# Minibinder variants against a cupin barrel domain

This site on a cupin superfamily barrel domain protein from Negativicutes poses a mixed chemical problem. Its strands expose aromatic and aliphatic side chains, while the neighbouring loops carry hydroxyl and acidic groups, and a 65-residue helical minibinder has to accommodate both.

Target sequence: MSVFPEIIRHIPQRDYGIEGLTVRVDHTSTGTVYFVSAEKEVHFPEHAHAEQWTIVVSGKCLLTMDGATRTYQQGDTYVIPGNKKHQITLCAGYAEVDYVDDPCDGEA

Starting binder: MSEKERRARAMGLLGDFRYIALAYKHDDKMMDIFYNAVKQRLKDHGMGDFIPKLREIREEVLRNR

Predicted structure:
Amino acid sequence: MSVFPEIIRHIPQRDYGIEGLTVRVDHTSTGTVYFVSAEKEVHFPEHAHAEQWTIVVSGKCLLTMDGATRTYQQGDTYVIPGNKKHQITLCAGYAEVDYVDDPCDGEA
Amino acid sequence: MSEKERRARAMGLLGDFRYIALAYKHDDKMMDIFYNAVKQRLKDHGMGDFIPKLREIREEVLRNR
Repeated sequence: MSVFPEIIRHIPQRDYGIEGLTVRVDHTSTGTVYFVSAEKEVHFPEHAHAEQWTIVVSGKCLLTMDGATRTYQQGDTYVIPGNKKHQITLCAGYAEVDYVDDPCDGEA
Repeated sequence: MSEKERRARAMGLLGDFRYIALAYKHDDKMMDIFYNAVKQRLKDHGMGDFIPKLREIREEVLRNR
């Protein structure tokens, strides 16, 4: 069962090919909103993109940026500056909402 | 950031919040989390003058649930 309410589950998924990861993407005129949940531990490799603002919905994650790793959990928010390299690990049971300052983020 | 860009970004955040508030209208804890997060982002980015409208959106959603 998704950690997100029913209305959010109608937003189209983007397939990242990672077992246990669900990502729903809503492009707006000013940015891209991601609804992310992980049933299993998920490791994202180091990457960068436009500024990201994140609200943690459930569970916890480990964000590594500037050589430091921080843990964020439900109710926490964090900002990844634009074009800042970062790596993130999502613990099992995690969910977050991300706002990325690029209306076309993730499109190639 | 131009005034036009500032207003556009603020209106985008308010629209995103409305969608999220509708999704979580029966979850007071998550409503508070999202409301306070958006409020703080508006303040931090010079869009604090839109906080009254953010509050109105939350109240409208709660009133109509």

Every structure and binding outcome here comes from computation, not experiment. Each candidate is made from and compared with the reference, the best design so far. All mutations are in the binder.

(1) Mutating phenylalanine 34 to tyrosine gives a poorer predicted binder. The original ring, on helix 2, rests against target Ile55 and Val97, and the candidate cannot be placed reliably on the target. A plausible cause is the cost of burying a hydroxyl among nonpolar side chains.

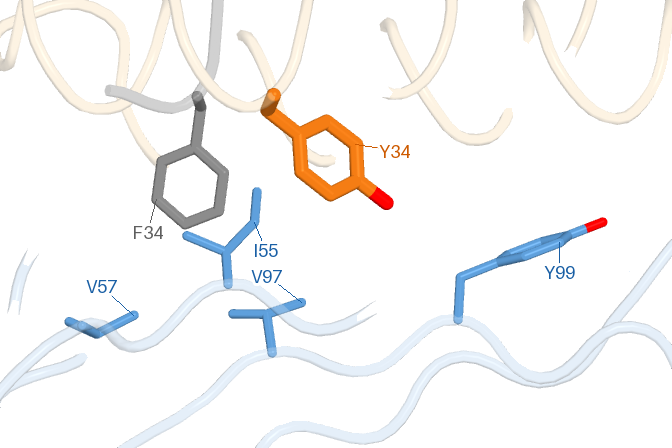
Phenylalanine 34 (gray) to tyrosine (orange), with target Ile55, Val57, Val97 and Tyr99 in blue. Each close-up shows one of several predicted models, with close polar atoms joined by dashes; the text follows the consensus of the predictions, so the two can differ.

(2) Arginine 41 to glutamate is predicted to destabilize the complex. From helix 2, the arginine forms a salt bridge with target Glu51 and lies against target Trp53. The candidate's binding geometry is uncertain, but reversing the charge probably replaces attraction with repulsion.

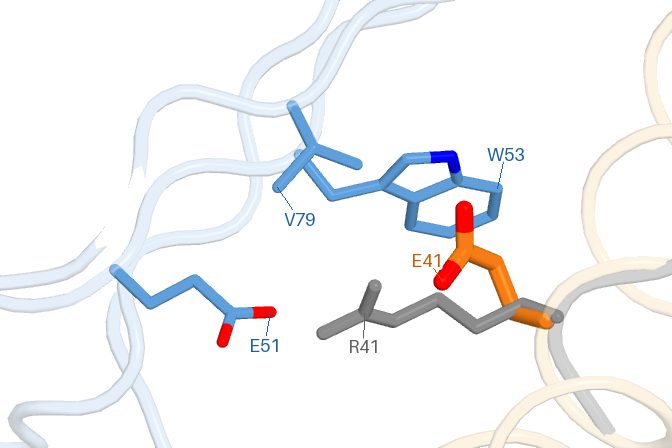
Arginine 41 to glutamate, overlaid on the reference pose, with target Glu51, Trp53 and Val79.

(3) With glycine 12 to aspartate and isoleucine 20 to leucine, both on helix 1, the candidate is predicted to bind much more tightly. Glycine only grazes target Thr30, whereas aspartate hydrogen-bonds to target Thr28, Ser29 and Thr30, including the backbone of the last two. Position 20 makes only light nonpolar contact before and after. The new hydrogen bonds are the likelier explanation, although neither mutation is made alone. Both carry forward in the new reference.

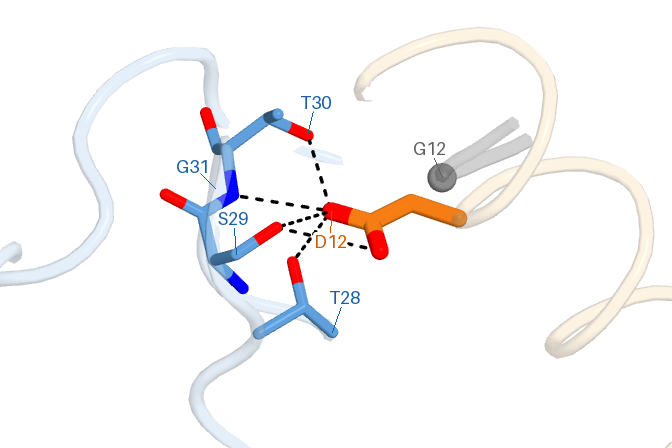
Glycine 12 to aspartate, with target Thr28, Ser29, Thr30 and Gly31.

(4) Alanine 23 to threonine makes a far poorer predicted binder. The alanine methyl, on helix 1, fits against target Pro5 and Ile8. No dependable pose emerges with threonine, which suggests there is little room for a larger, branched side chain.

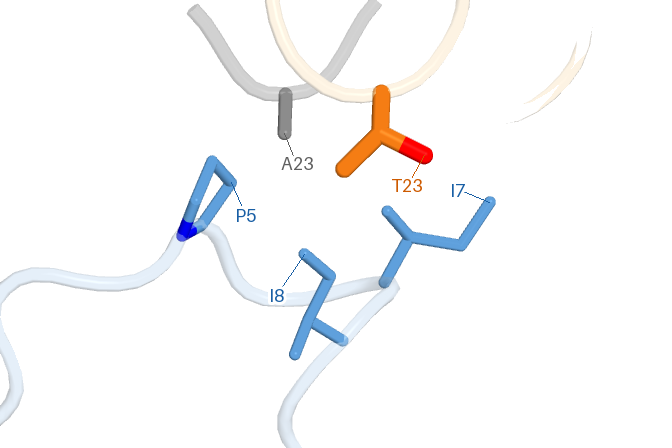
Alanine 23 to threonine, with target Pro5, Ile7 and Ile8.

(5) Histidine 45 to lysine is predicted to stabilize the complex. The histidine on helix 2 scarcely reaches target Glu51, while lysine forms a salt bridge with it, probably because it is longer and more reliably charged. This candidate becomes the reference.

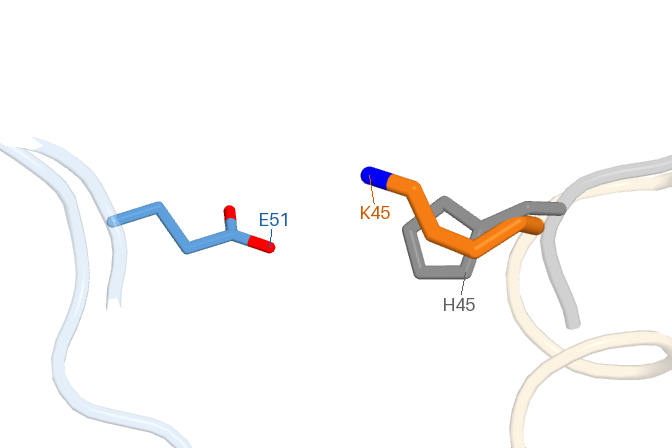
Histidine 45 to lysine, with target Glu51.

(6) The candidate combining arginine 9 to serine and methionine 30 to tyrosine is predicted to bind much more weakly. On helix 1, serine gives up the salt bridge to target Asp101 and the contact with target Thr30. On helix 2, tyrosine still meets target Val57 but loses target Gln74. The binder's Lys45 salt bridge also disappears, and the damage cannot be assigned to one mutation.

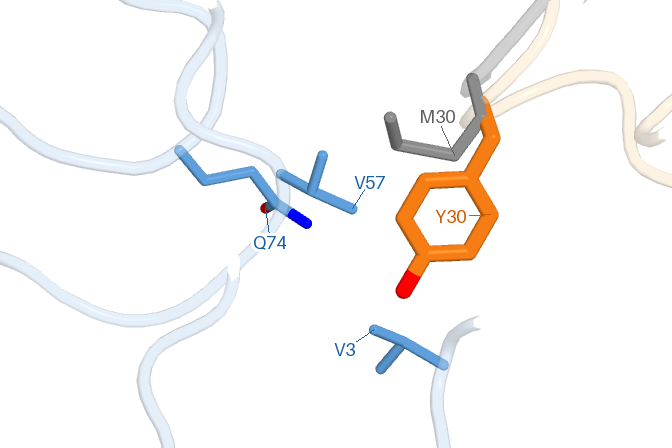
Methionine 30 to tyrosine, with target Val3, Val57 and Gln74.

(7) Changing aspartate 12 to asparagine yields a poorer predicted binder. The amide still hydrogen-bonds to target Ser29 and Thr30, but no longer to their backbone or to target Thr28. A carboxylate, with two accepting oxygens, seems better suited to this cluster of donors.

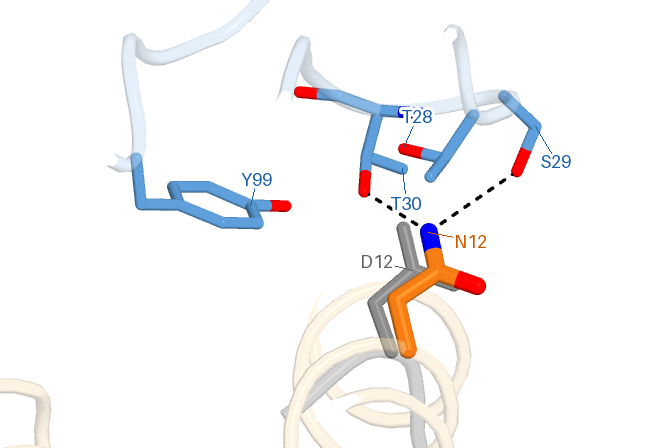
Aspartate 12 to asparagine, with target Thr28, Ser29, Thr30 and Tyr99.

(8) Tyrosine 24 to leucine is predicted to destabilize the complex greatly. The tyrosine, late in helix 1, leans on target Pro5, whereas leucine finds no lasting partner, perhaps for lack of reach. Binder Tyr19 also loses contact with target Ile8 and Ile11.

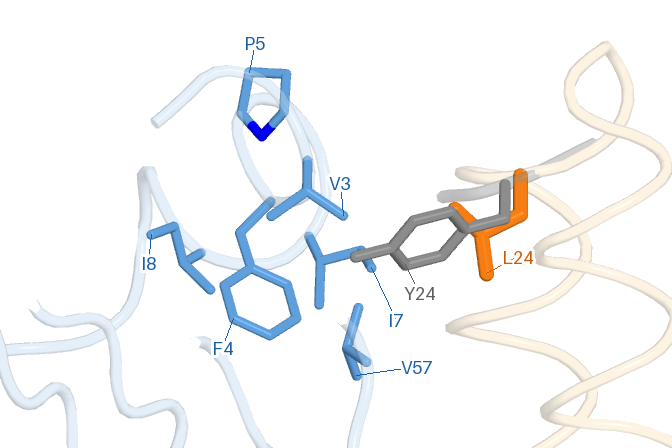
Tyrosine 24 to leucine, with target residues including Pro5, Ile8 and Val57.

(9) A candidate carrying alanine 23 to tyrosine is predicted to bind far more weakly. The ring keeps target Pro5 and Ile8 and adds target Ile7. However, binder Tyr19 loses its hydrogen bond to the target Ile7 backbone, and binder Asp12 its bonds to target Ser29. As with threonine, extra bulk appears to disturb the fit.

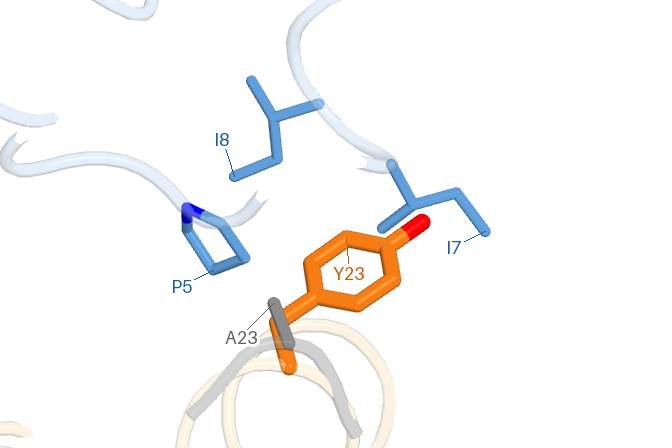
Alanine 23 to tyrosine, with target Pro5, Ile7 and Ile8.

(10) Together, arginine 9 to lysine and arginine 41 to tryptophan give a poorer predicted binder. Lysine preserves the salt bridge to target Asp101. Tryptophan stays against target Trp53 but has no charge to pair with target Glu51. That lost bridge is the likelier cause, though the mutations are not separated.

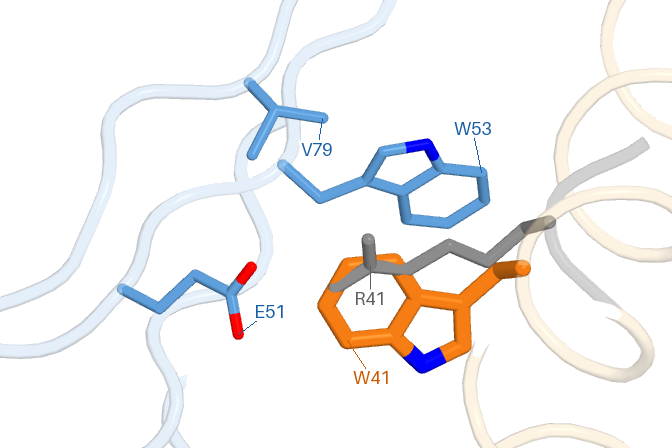
Arginine 41 to tryptophan, with target Glu51, Trp53 and Val79.

(11) Isoleucine 33 to serine with alanine 37 to tyrosine is predicted to destabilize the complex severely. In the reference, these helix 2 residues cover target Gln74 and Gly75, and target Trp53 and Ile55, respectively. The candidate has no trustworthy modelled position, so lost packing at 33 and crowding at 37 are only possibilities.

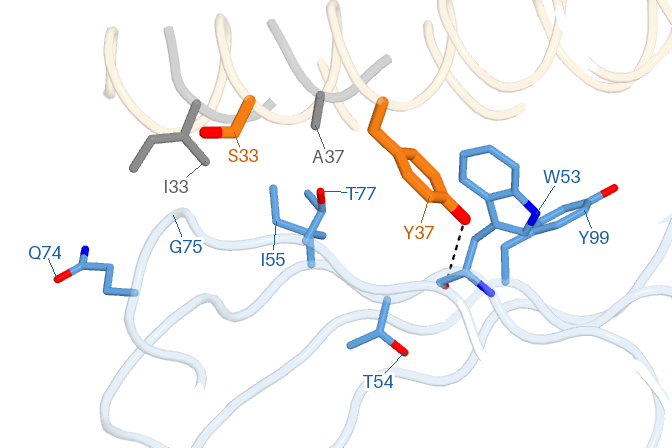
Isoleucine 33 to serine and alanine 37 to tyrosine, with target residues including Trp53, Ile55, Gln74 and Gly75.

(12) With tyrosine 19 to tryptophan and methionine 30 to leucine, the candidate is predicted to bind more weakly. The tyrosine on helix 1 touches target Ile7, Ile8, Ile11 and Phe35 and hydrogen-bonds to the Ile7 backbone. Tryptophan retains only the packing against target Ile7, while leucine keeps target Val57 but not Gln74. Either loss could matter.

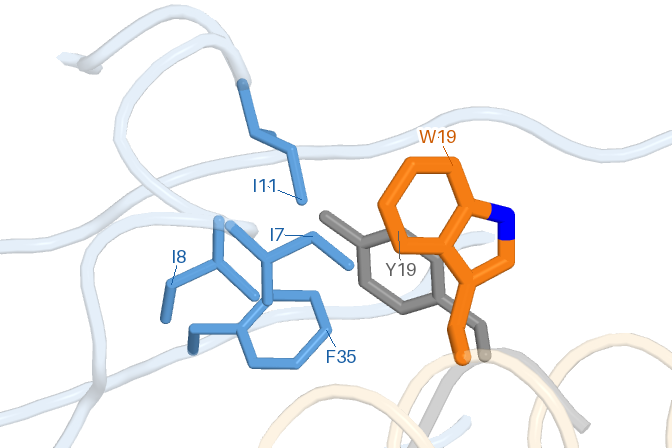
Tyrosine 19 to tryptophan, with target Ile7, Ile8, Ile11 and Phe35.

(13) Aspartate 16 to isoleucine produces a far better predicted binder. The aspartate, midway along helix 1, lies against target Tyr99, and isoleucine extends that contact to target Val33 and Val97. Covering this nonpolar patch with hydrocarbon probably avoids the cost of stripping water from a charge. The pose shifts: binder Arg9 gains a hydrogen bond to the target Asp101 backbone, while binder Asp12 gives up some of its loop bonds. This candidate becomes the reference.

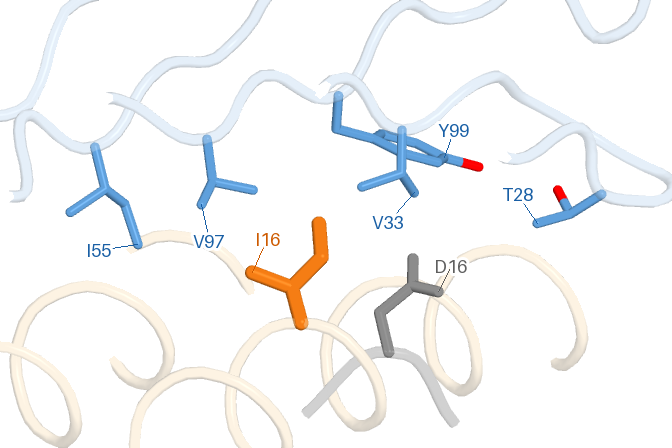
Aspartate 16 to isoleucine, with target residues including Val33, Val97 and Tyr99.

(14) Tyrosine 24 to methionine leaves predicted binding about the same. In the shifted pose, tyrosine rests on target Val57, whereas methionine brushes target Val3, Val57 and Gln74. Binder Leu20 gains contact with target Ile55, which may offset packing lost elsewhere. The reference keeps tyrosine.

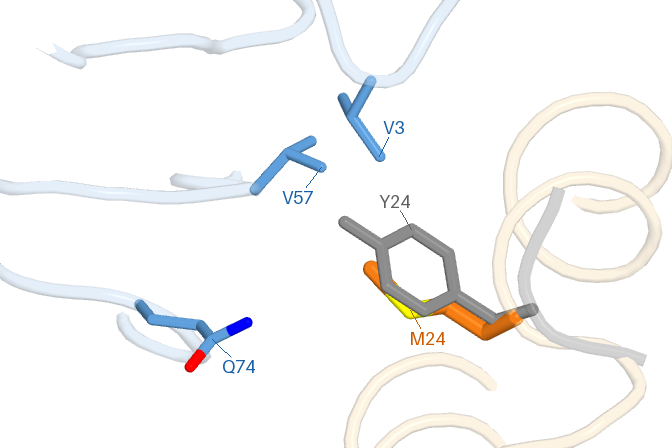
Tyrosine 24 to methionine, with target Val3, Val57 and Gln74.

(15) Mutating tyrosine 24 to tryptophan is predicted to destabilize the complex. Both rings sit against target Val57, so the contacts do not explain the difference.

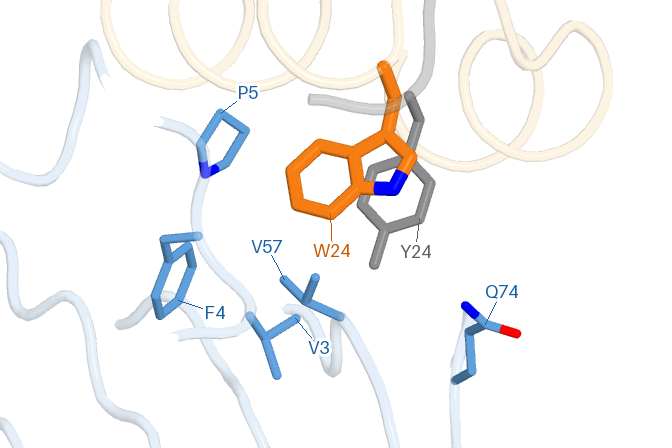
Tyrosine 24 to tryptophan, with target residues including Pro5, Val57 and Gln74.

(16) Tyrosine 19 to phenylalanine plus alanine 37 to valine makes a much poorer predicted binder. Phenylalanine keeps target Ile7, Ile8 and Phe35, and valine presses on target Ile55 and Thr77, which alanine only skims. Binder Ala8, Arg9 and Leu13 each lose a contact. Added bulk at 37 may unseat helix 1, but the missing hydroxyl could also contribute.

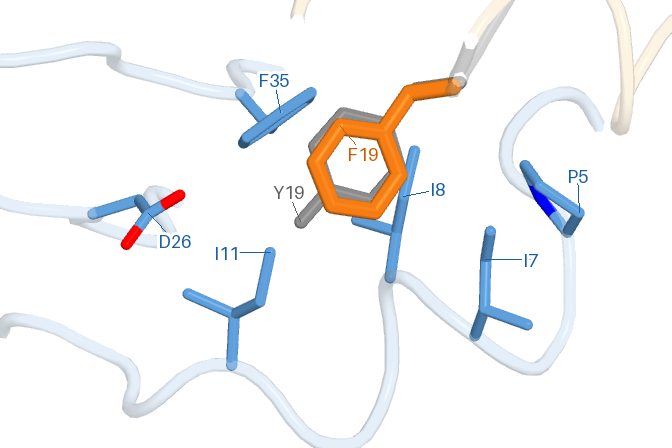
Tyrosine 19 to phenylalanine, with target residues including Ile7, Ile8, Asp26 and Phe35.

(17) The candidate with lysine 45 to glutamate is predicted to bind more weakly. The salt bridge to target Glu51 gives way to two neighbouring negative charges, which presumably repel. Binder Arg9 also loses its hydrogen bonds to the backbone of target Thr30 and Asp101.

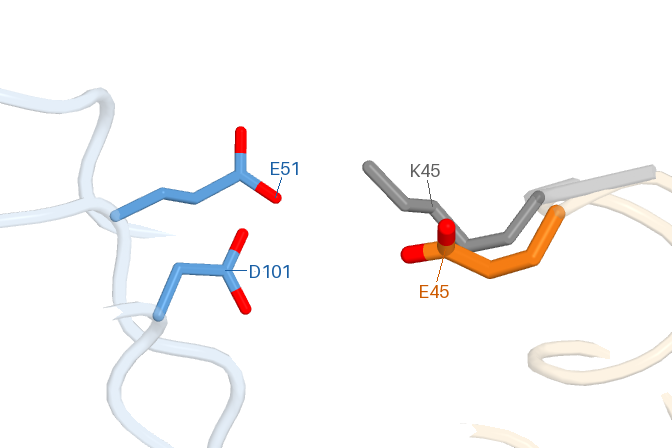
Lysine 45 to glutamate, with target Glu51 and Asp101.

(18) Arginine 9 to lysine with leucine 13 to isoleucine leaves predicted binding essentially unchanged. Lysine holds the salt bridge to target Asp101, though not the bond to its backbone, suggesting that charge is the main need here. One helical turn away, isoleucine keeps target Trp53 but loses target Tyr99. Neither mutation carries forward.

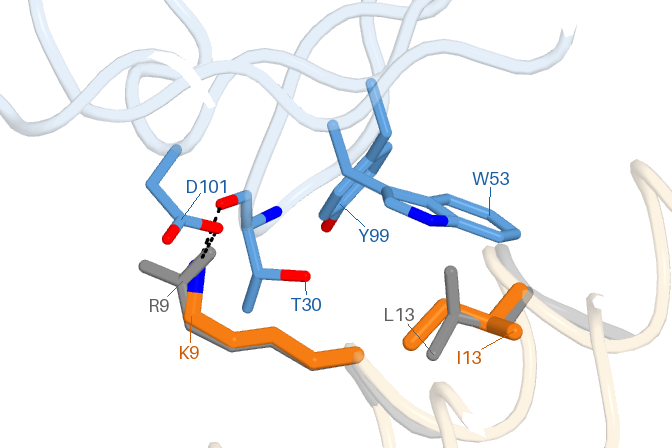
Arginine 9 to lysine and leucine 13 to isoleucine, with target Thr30, Trp53, Tyr99 and Asp101.

(19) Combining leucine 20 to tryptophan with arginine 41 to phenylalanine is predicted to destabilize the complex greatly. Where leucine makes only light contact, tryptophan engages target Phe4, Ile8, Phe35 and Val97. Phenylalanine meets target Trp53, Ile55 and Thr77. Yet the salt bridge from position 41 is gone, the pose shifts, and binder Arg9 loses its bonds to the target backbone. The added packing, and the loop bonds that binder Asp12 regains, apparently fail to compensate.

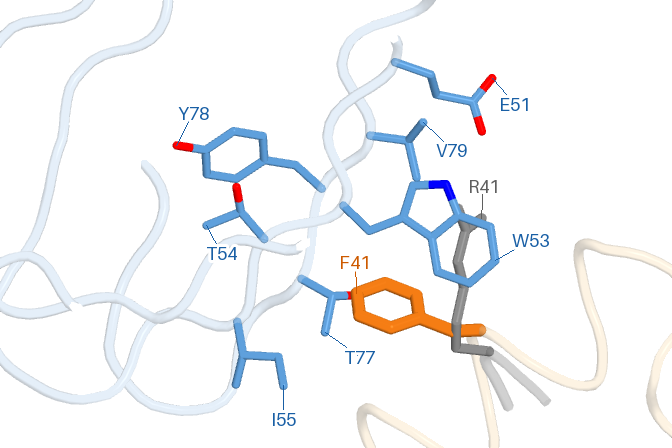
Arginine 41 to phenylalanine, with target residues including Glu51, Trp53, Ile55 and Thr77.

The best design overall is candidate 13, which has a confidently modelled interface and is predicted to bind much more tightly than the start. It carries glycine 12 to aspartate, aspartate 16 to isoleucine, isoleucine 20 to leucine and histidine 45 to lysine.

Final binder: MSEKERRARAMDLLGIFRYLALAYKHDDKMMDIFYNAVKQRLKDKGMGDFIPKLREIREEVLRNR

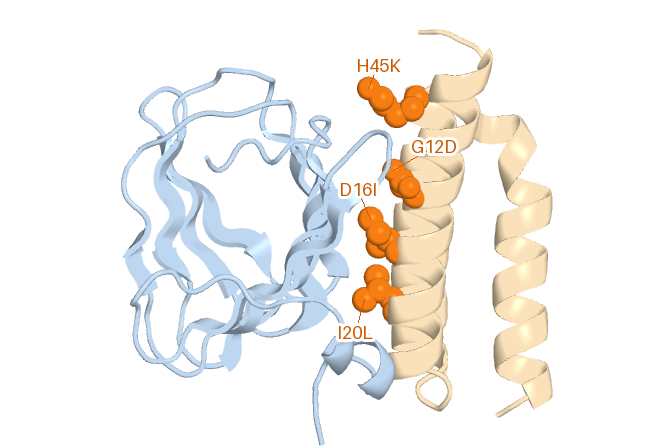
The final complex, with the target pale blue, the binder pale orange and the side chains that differ from the start as orange spheres.

Over the target's strands, the predictions favor nonpolar side chains: binder Ile16 against target Val33, Val97 and Tyr99, and binder Phe34 against target Ile55 and Val57. They favor a small alanine at binder position 23, and tyrosine or methionine at 24. Keeping binder Tyr19, Met30, Ile33 and Ala37 also looks preferable, though that evidence comes only from paired mutations.

Around this core, the predictions favor aspartate at binder position 12 for the hydroxyls of target Thr28 and Thr30, a positive charge at 9 for target Asp101, and positive charges at 41 and 45 for target Glu51. They disfavor acids facing that glutamate, polar groups on the nonpolar patch, and bulk that gains local contact at the expense of hydrogen bonds and salt bridges.